# Substitutions in a minibinder against a Lactobacillus GH25 lysozyme

The target is a GH25 family lysozyme from Lactobacillus, or possibly one domain of it. Its binding site spans helices, strands and loops, and mixes hydrophobic, polar and charged groups.

Target sequence: MPKVKNGVDESSYQAGIDNTKIAGDFILVKATQGTGYINPAMNSQLKTAQKAGKKIGLYHFANAGNYVAEANFFLRIAKPYLKNAILALDYEGAAVPVGGVTWAKNFLDYVYKKTGTKPLIYMSLSDENSYNWRSISGKYYLWVAQYNSMTAHPGYKPRPIYGRLNSWSNSRLAIVQYTPAGRLTGWPGDLDLDYYNGQDIDWDNHAKNETKGDIEMTWHPLVKTTDMGAVCVTKKSDATLWAEPNNDKKLIMVPYGKTVIMQAESDKGFYQVTYKGKTGWVDWRTVITKKNPLFTNPNMHAVCQVTGPAVGHALPGGPKTGRKFKKGDRYKVLRMEKNYLLIGAGKDKWINGKKVNIIL

Starting minibinder, 78 residues: GVRRLRPVAFLLRDGKLFHTAEPRLSEGPERNAEGDPLINIEVRFEDRPTPEERRALQREAERKFKADFFNARVKIVD

Predicted structure:
Amino acid sequence: MPKVKNGVDESSYQAGIDNTKIAGDFILVKATQGTGYINPAMNSQLKTAQKAGKKIGLYHFANAGNYVAEANFFLRIAKPYLKNAILALDYEGAAVPVGGVTWAKNFLDYVYKKTGTKPLIYMSLSDENSYNWRSISGKYYLWVAQYNSMTAHPGYKPRPIYGRLNSWSNSRLAIVQYTPAGRLTGWPGDLDLDYYNGQDIDWDNHAKNETKGDIEMTWHPLVKTTDMGAVCVTKKSDATLWAEPNNDKKLIMVPYGKTVIMQAESDKGFYQVTYKGKTGWVDWRTVITKKNPLFTNPNMHAVCQVTGPAVGHALPGGPKTGRKFKKGDRYKVLRMEKNYLLIGAGKDKWINGKKVNIIL
Amino acid sequence: GVRRLRPVAFLLRDGKLFHTAEPRLSEGPERNAEGDPLINIEVRFEDRPTPEERRALQREAERKFKADFFNARVKIVD
């Protein structure tokens, strides 16, 4: 039997590639990003891969927004291929510091619950080394990137990673993306080349996905409040508390910087909260989420950007300090209290929320 | 040739976050003992760091790029 060893991962940058004309055992194709982007080449790339008898996979590029909305979008688009494809979360770039380990875990757990099969997670080796992924690494296999050369070079030339994994064991390293500059007959440009570090039977086990016909849910409570933590309103114009998980019937406004307990999440990108005795829904674009009880999660944060001259405070709403902040400076938001943002360790690290915008 | 990488962000101990422009990458003829080409990575930040911040950012950028490439050298540029 042929062994699954060499493959290519593809996105819209490879639009027009014919996978019957390139060498290799598998093709991993970008399906979606965020809640609105679909790779326009996805179906062609998957169909030529299947025509060639290759193993396939689909991946979702995280924005680290509403993980239920992103996962449902991914699964809805991936649905025609689910029985025969590995699923993966592409977790890189700005999404990683925004979502942390918790966002990735929630996405992976949700996909697993919906499909019955554990997806892979893709990240750079530097991100693998920079966080404690142990809440994920015992359950979900790793697809890691580490590059030998950025200069165009012919053929598959896989090799083991250099260095070590921080959280995964080597036996749970499924795929290595070892170059973005590979060249293969049949495509004139650079290709991401991967090798599969497992057995053929393991591939098929990762590719067996079932749906129970509930991918197209319109609203579902996700978890108990203790599992979801809290949301913090990040939009300066305040957040509308909506009667339904849509932008239609307004109940009341929730102030900028206010933190409330997350009770549920809809697949339409709304979080259920209670404010001043009213239970309703806030739009994901107006909040961030944090795990309770202390509203501090070292792996979950937003970014703020200073909008004009600002000074530090010893406490939320407390005395000014000598620390000054300049327009344009950006800080990780660790906690919010009384419309003040904690932006770092130590004393004097509080900034008035009216002096910043929350950005991703 | 010269290639561009996606912009990245680095977080310093004081909570200040620096975003890069697209890092620039070139490969020289130098090789390590395993034959891997030396990859030179130039990093420019959208906001100019102070000398203390620059030293901390150098360490963070080295941690990232020396993990993501087999053989890398990192230089922060203005």
């Amino acid at each position: 039997m042929p062994k699954v060893k060499n493959g290519v991962d593809e996105s819209s940058y490879q639009a027009g590639i014919d996978n019957t004309k390139i060498a290799g055992d598998f093709i991993l194709v970008k399906a979606t990003q965020g809640t609105g982007y679909i790779n326009p080449a996805m179906n062609s790339q998957l169909k030529t891969a299947q025509k060639a008898g290759k193993k396939i996979g689909l991946y979702h590029f995280a924005n680290a927004g509403n993980y239920v909305a992103e996962a449902n979008f991914f699964l809805r688009i991936a649905k025609p291929y689910l029985k025969n494809a590995i699923l993966a979360l592409d977790y890189e770039g700005a999404a990683v510091p925004v979502g942390g380990v918790t966002w990735a875990k929630n996405f992976l757990d949700y996909v697993y619950k919906k499909t019955g099969t554990k997806p892979l997670i893709y990240m750079s080796l530097s991100d693998e080394n920079s966080y404690n992924w142990r809440s994920i690494s015992g359950k979900y296999y790793l697809w890691v990137a580490q590059y030998n050369s950025m200069t165009a070079h012919p053929g598959y030339k896989p090799r083991p990673i250099y260095g070590r994994l921080n959280s995964w064991s080597n036996s749970r390293l499924a795929i290595v993306q070892y170059t973005p500059a590979g060249r293969l007959t049949g495509w004139p440009g650079d290709l991401d080349l991967d090798y599969y570090n497992g057995q053929d039977i393991d591939w098929d086990n990762h590719a067996k996905n079932e749906t129970k016909g509930d991918i197209e849910m319109t609203w579902h409570p996700l978890v108990k409040t203790t599992d979801m933590g809290a949301v913090c309103v990040t939009k300066k114009s305040d957040a509308t508390l909506w009667a339904e998980p849509n932008n239609d019937k307004k109940l009341i406004m929730v102030p900028y910087g206010k933190t409330v307990i997350m009770q549920a999440e809809s697949d339409k990108g709304f979080y259920q909260v209670t404010y001043k005795g009213k239970t309703g829904w806030v739009d994901w674009r107006t909040v961030i989420t944090k795990k309770n009880p202390l509203f501090t999660n070292p792996n979950m944060h937003a970014v703020c950007q200073v909008t004009g001259p600002a000074v530090g405070h010893a406490l939320p709403g407390g005395p000014k300090t000598g620390r000054k902040f300049k327009k344009g400076d950006r800080y990780k938001v660790l906690r919010m209290e009384k419309n003040y943002l904690l932006i770092g360790a130590g004393k004097d690290k509080w900034i008035n929320g009216k002096k910043v915008n929350i950005i991703l | 040739g010269v290639r561009r990488l996606r912009p990245v962000a680095f977080l310093l101990r004081d909570g200040k976050l620096f975003h890069t422009a697209e890092p620039r990458l070139s490969e020289g003829p130098e090789r390590n003992a395993e034959g891997d080409p030396l990859i030179n990575i130039e990093v420019r930040f959208e906001d100019r760091p102070t000398p203390e911040e620059r030293r901390a950012l150098q360490r963070e950028a080295e941690r990232k790029f020396k993990a993501d490439f087999f053989n890398a050298r990192v230089k922060i540029v203005d």

All structures and binding outcomes here are computational estimates, and none has been measured. Each step changes the running best, the most favorable design so far, and is compared with it.

## Step 1: E27N+E46Q+F69A

In silico, E27N+E46Q+F69A should sharply lower affinity for the target. In the starting binder, Glu27 hydrogen-bonds to the target's Ser149–Thr151 loop, Phe69 rests against target Tyr147 and Met150, and Glu46 has no stable partner. The variant cannot be placed reliably. Disturbing two contacts with one loop is a plausible cause, but the substitutions' effects cannot be separated.

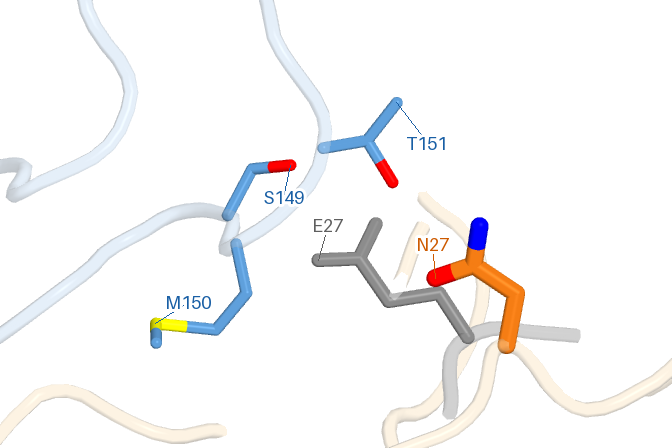
E27N overlaid on the earlier pose, with the old side chain gray, the new one orange, and target Ser149, Met150 and Thr151 blue. Throughout, dashed lines are the polar contacts of just the one model drawn; a bond that most other predictions lack is treated as absent in the text.

## Step 2: R13K

The R13K variant's predicted affinity seems about the same as that of the running best. The binder's loop residue Arg13 only grazes target Ala345, and lysine keeps the charge without making a lasting contact. The pose shifts and binder Phe70 loses touch with target Ile161, at no apparent cost. The substitution is not kept.

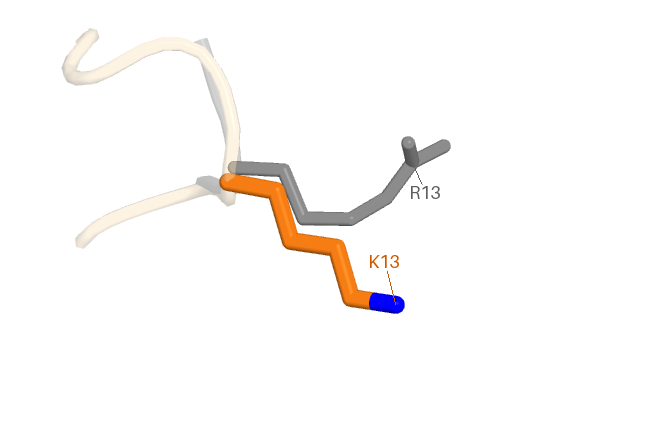
R13K, with the old binder overlaid on the new pose and no target residue near enough to draw.

## Step 3: K16M

For K16M, predicted binding to the target is lower. Lys16, on the binder's second strand, lies against target Asp329 and Tyr331 and forms a salt bridge with the aspartate. Methionine is similarly long but uncharged, so the missing charge probably matters, although the variant gives no dependable pose to check.

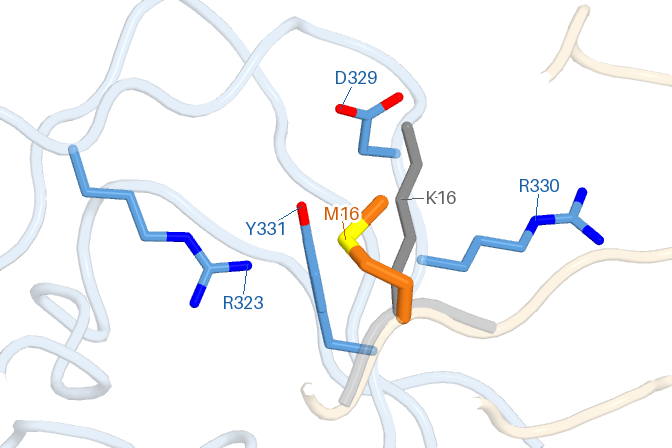
K16M overlaid on the earlier pose, beside target Arg323, Asp329, Arg330 and Tyr331.

## Step 4: E46L

Modelled binding after E46L is on par with that of the running best. Neither glutamate nor leucine at this binder loop position holds a steady contact in this comparison, which may explain the tolerance. Binder Phe70 again loses target Ile161, and the starting design stays in place.

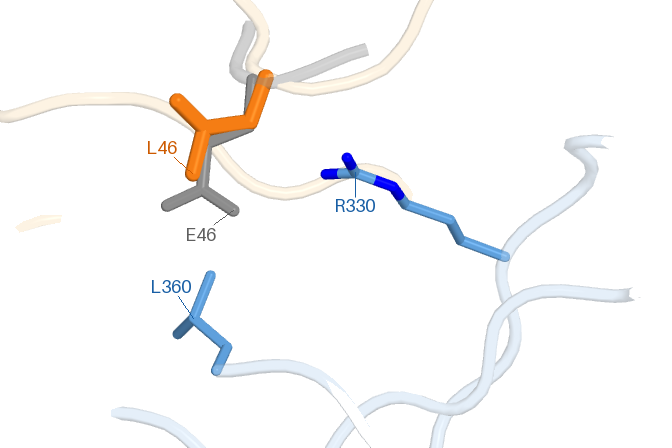
E46L with target Arg330 and Leu360.

## Step 5: R3V+K64S+D68L

In silico, R3V+K64S+D68L should greatly weaken binding. The binder's loop residue Arg3 forms a salt bridge with target Asp190 and hydrogen-bonds to the Met150 backbone. On the binder's helix, Lys64 touches target Ser126, while Asp68 hydrogen-bonds to that serine and to the backbones of Leu125 and Ser126.

The variant has no reliable pose. Valine and leucine side chains cannot make these polar interactions, though no single substitution can be blamed.

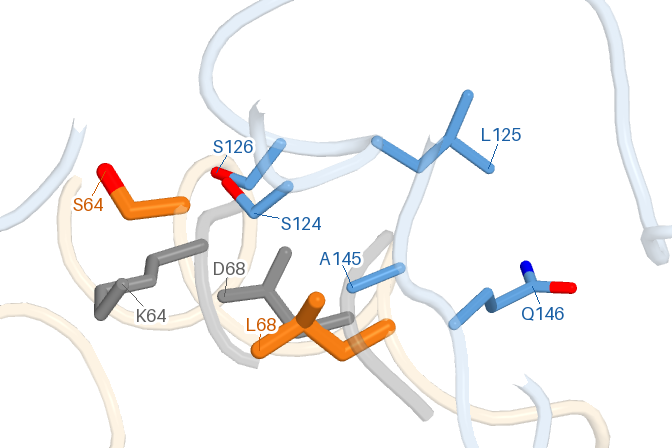
D68L and K64S with target Ser124, Leu125, Ser126, Ala145 and Gln146.

## Step 6: F70D

The F70D variant's computed affinity appears far lower than that of the running best. From a binder loop, Phe70 nestles among target Gln146, Tyr147, Asn148, Arg159, Ile161 and Tyr162, and its backbone hydrogen-bonds to that of Tyr147. No convincing pose emerges with aspartate. A small charged group probably cannot replace the ring's broad packing, and is costly to withdraw from water.

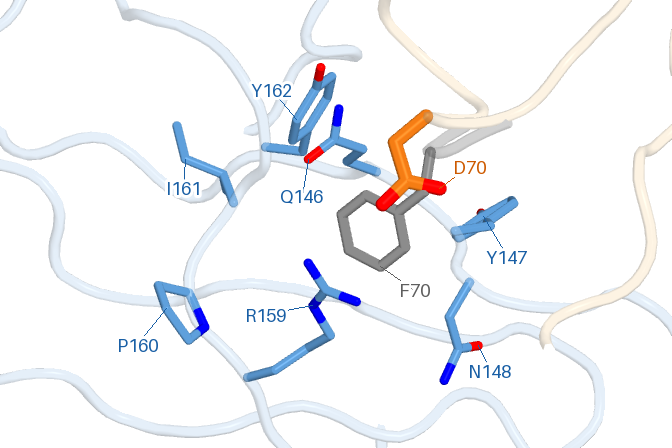
F70D overlaid on the earlier pose, among target Gln146–Asn148 and Arg159–Tyr162.

## Step 7: G15H

For G15H, expected binding is much lower. Gly15, on the binder's second strand, just brushes target Tyr331, Lys332 and Gly344. The variant's placement is uncertain, but a bulky ring may crowd a spot where glycine needs almost no room.

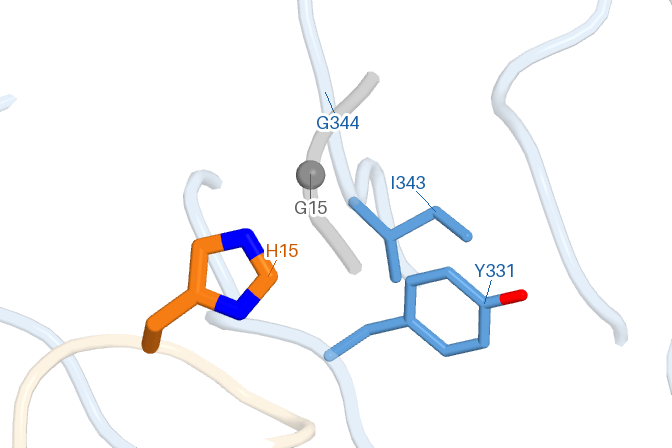
G15H overlaid on the earlier pose, near target Tyr331, Ile343 and Gly344.

## Step 8: R3Y+D14S+D68E

Predicted binding after R3Y+D14S+D68E is far worse than that of the running best. Tyrosine lacks the charge that pairs binder Arg3 with target Asp190. Glutamate keeps the charge of binder Asp68 but may be too long for its hydrogen bonds to target Leu125 and Ser126. The binder's loop residue Asp14 only skims target Arg323 and Tyr331. With three changes and no trustworthy pose, the cause stays open.

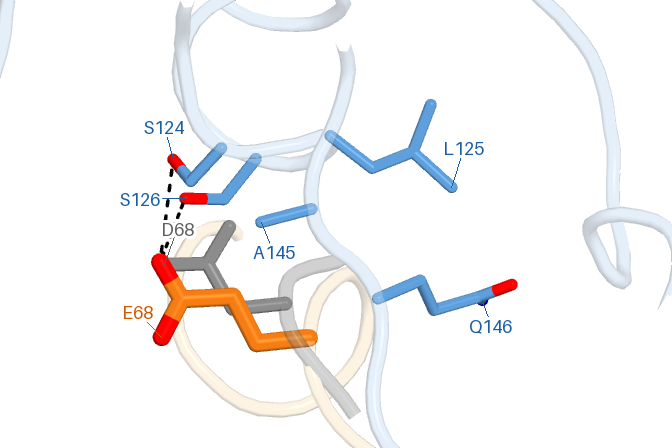
D68E with target Ser124, Leu125, Ser126, Ala145 and Gln146.

## Step 9: A67I

In silico, A67I should raise affinity substantially. Ala67, on the binder's helix, sits against target Leu125 and Ser126, with a hydrogen bond from its backbone to Gln146. Isoleucine keeps all of these and also reaches target Asn129, suggesting that the larger hydrophobic side chain fills unused space.

Elsewhere, binder Arg3 comes near the like-charged target Arg183, and binder Phe70 loses target Ile161. A67I is carried forward in the new running best.

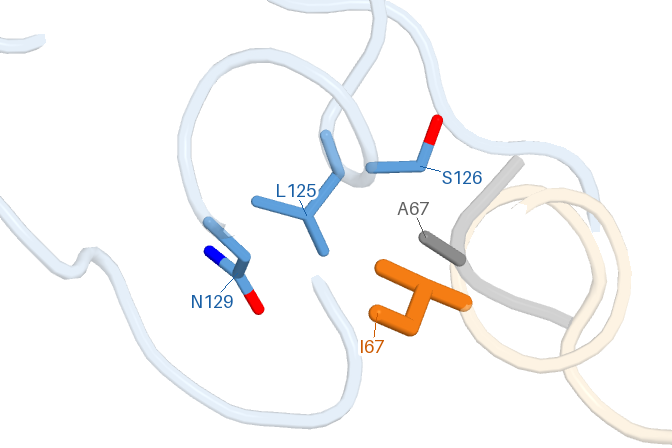
A67I with target Leu125, Ser126 and Asn129.

## Step 10: R3H+G15L+K64L

The R3H+G15L+K64L variant's modelled affinity seems far below that of the running best. Before the change, binder Gly15 shares a backbone hydrogen bond with target Lys332, binder Lys64 hydrogen-bonds to target Ser126, and binder Arg3 still pairs with target Asp190. The variant finds no clear pose. A mostly neutral histidine, added bulk at position 15 and the missing lysine amine could each contribute.

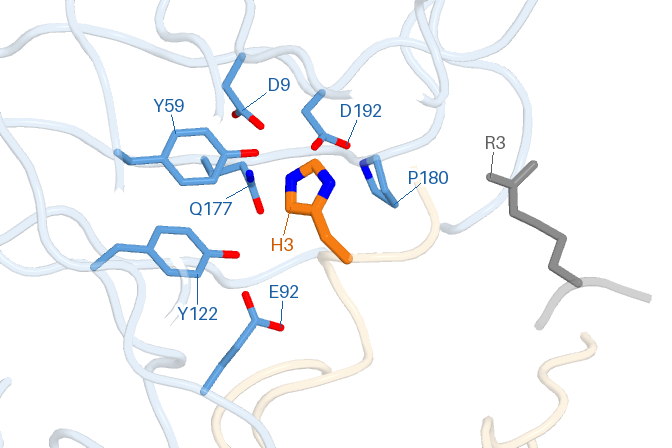
R3H overlaid on the earlier pose, with target residues including Asp9, Glu92, Tyr122 and Asp192.

## Step 11: R3K+L25A+E27D

For R3K+L25A+E27D, predicted binding is higher. Binder Lys3 keeps the salt bridge to target Asp190 and the packing against Met150. It gives up arginine's hydrogen bond to the Met150 backbone but no longer sits close to target Arg183, which may ease repulsion.

On the binder's third strand, Ala25 still touches target Met150. Asp27 retains glutamate's hydrogen bonds to target Ser149–Thr151 and adds packing against Ser149 and Met150, perhaps a snugger fit. Binder Arg6 also gains packing against target Glu92. The credit cannot be divided, and all three substitutions join A67I in the running best.

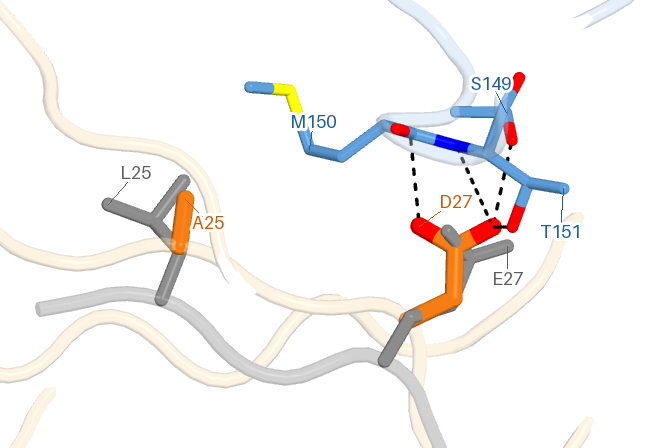
E27D and L25A with target Ser149, Met150 and Thr151.

## Step 12: L17Q+D47W+D68N

Computed binding after L17Q+D47W+D68N is much worse than that of the running best. Leu17, on the binder's second strand, contacts target Pro97, Val303 and Arg330 and pairs with the Arg330 backbone, whereas glutamine merely grazes Pro97 and Val98. Binder loop position 47 loses a faint contact with target Gly328.

Binder Asn68 preserves the aspartate's contacts, and binder Lys64 gains a salt bridge to target Asp127. The contacts therefore point toward L17Q, although it is not tested alone.

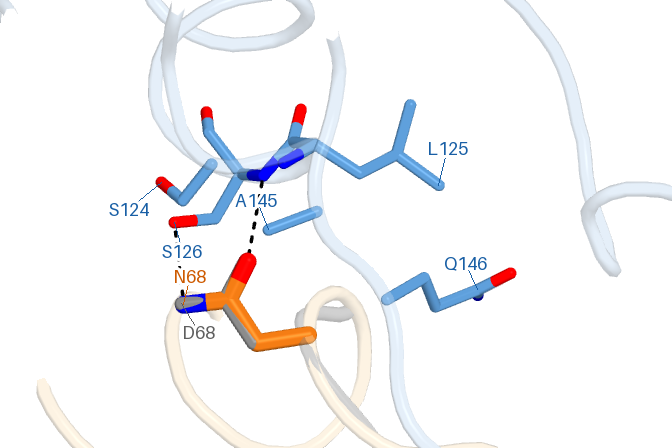
D68N with target Ser124, Leu125, Ser126, Ala145 and Gln146.

## Step 13: E22R+P37S+D68F

In silico, E22R+P37S+D68F should lower affinity steeply. In the binder's loops, Glu22 has no regular partner and Pro37 leans on target Ser149. A phenylalanine ring cannot reproduce binder Asp68's hydrogen bonds to target Leu125 and Ser126. That is a likely cost, but the pose is unresolved and the other substitutions may share the blame.

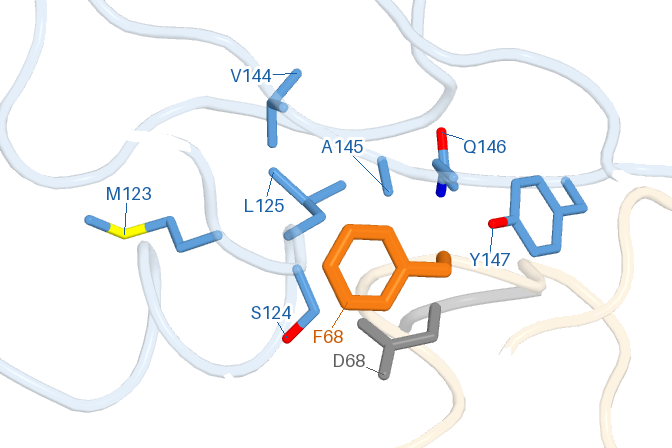
D68F overlaid on the earlier pose, near target Met123–Leu125 and Val144–Tyr147.

## Step 14: G15D

The G15D variant's predicted affinity appears to match that of the running best. Binder position 15 loses its backbone hydrogen bond to target Lys332, but aspartate touches target Gly344 and hydrogen-bonds to the Ala345 backbone. The exchange seems even, so a small polar side chain can be accommodated here. The running best keeps glycine.

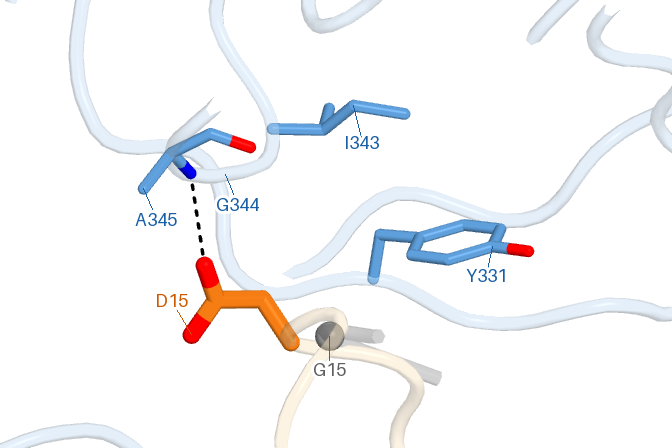
G15D with target Tyr331, Ile343, Gly344 and Ala345.

## Step 15: A9I+L17M+D68V

For A9I+L17M+D68V, expected binding is far lower. Ala9, on the binder's first strand, meets target Ala94, where isoleucine may be too large. Methionine could disturb binder Leu17's fit against target Pro97, Val303 and Arg330, and valine removes the polar group of binder Asp68. No reliable pose is available to distinguish these explanations, and the substitutions are dropped.

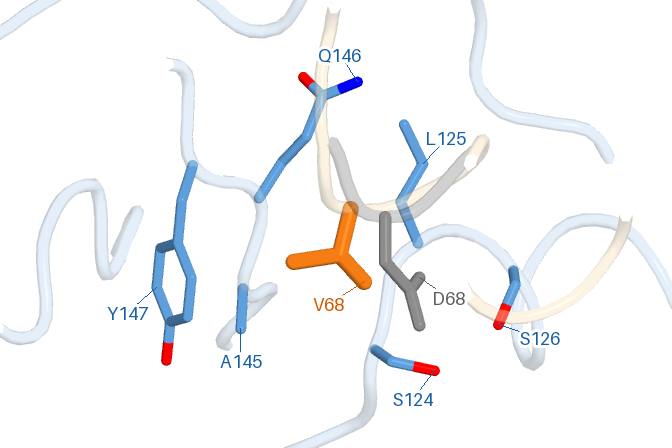
D68V overlaid on the earlier pose, near target Ser124–Ser126 and Ala145–Tyr147.

## The resulting design

The best design overall carries R3K+L25A+E27D+A67I. Its interface is modelled with confidence, and it is predicted to bind far better than the start.

Final sequence: GVKRLRPVAFLLRDGKLFHTAEPRASDGPERNAEGDPLINIEVRFEDRPTPEERRALQREAERKFKIDFFNARVKIVD

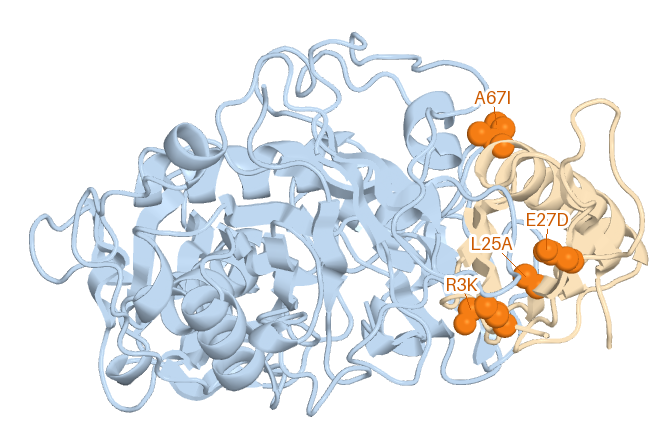
The final complex, with the target pale blue, the binder pale orange and the side chains changed from the start as orange spheres.

## What this target wants from a binder

The predictions favor substantial hydrophobic side chains at binder positions 67 and 70: isoleucine against target Leu125, Ser126 and Asn129, and phenylalanine beside target Tyr147 and Tyr162. They also favor a positive charge at binder position 16, facing target Asp329. Single substitutions support each of these preferences.

Combined substitutions give less direct evidence. Around target Tyr147–Thr151, they favor a binder with aromatic Phe69, small Ala25 and hydrogen-bonding Asp27, along with Lys3 reaching target Asp190. They also support hydrophobic binder Leu17 against target Pro97 and Val303, and short, polar binder Asp68 beside target Ser126. Every variant that replaces Asp68 fares far worse, though always with other changes present.

The predictions argue against putting an acid at binder position 70, neutralizing position 16, or adding bulk at position 15, where glycine and aspartate both fit. Binder positions 13 and 46 tolerate the substitutions tried alone but gain nothing from them.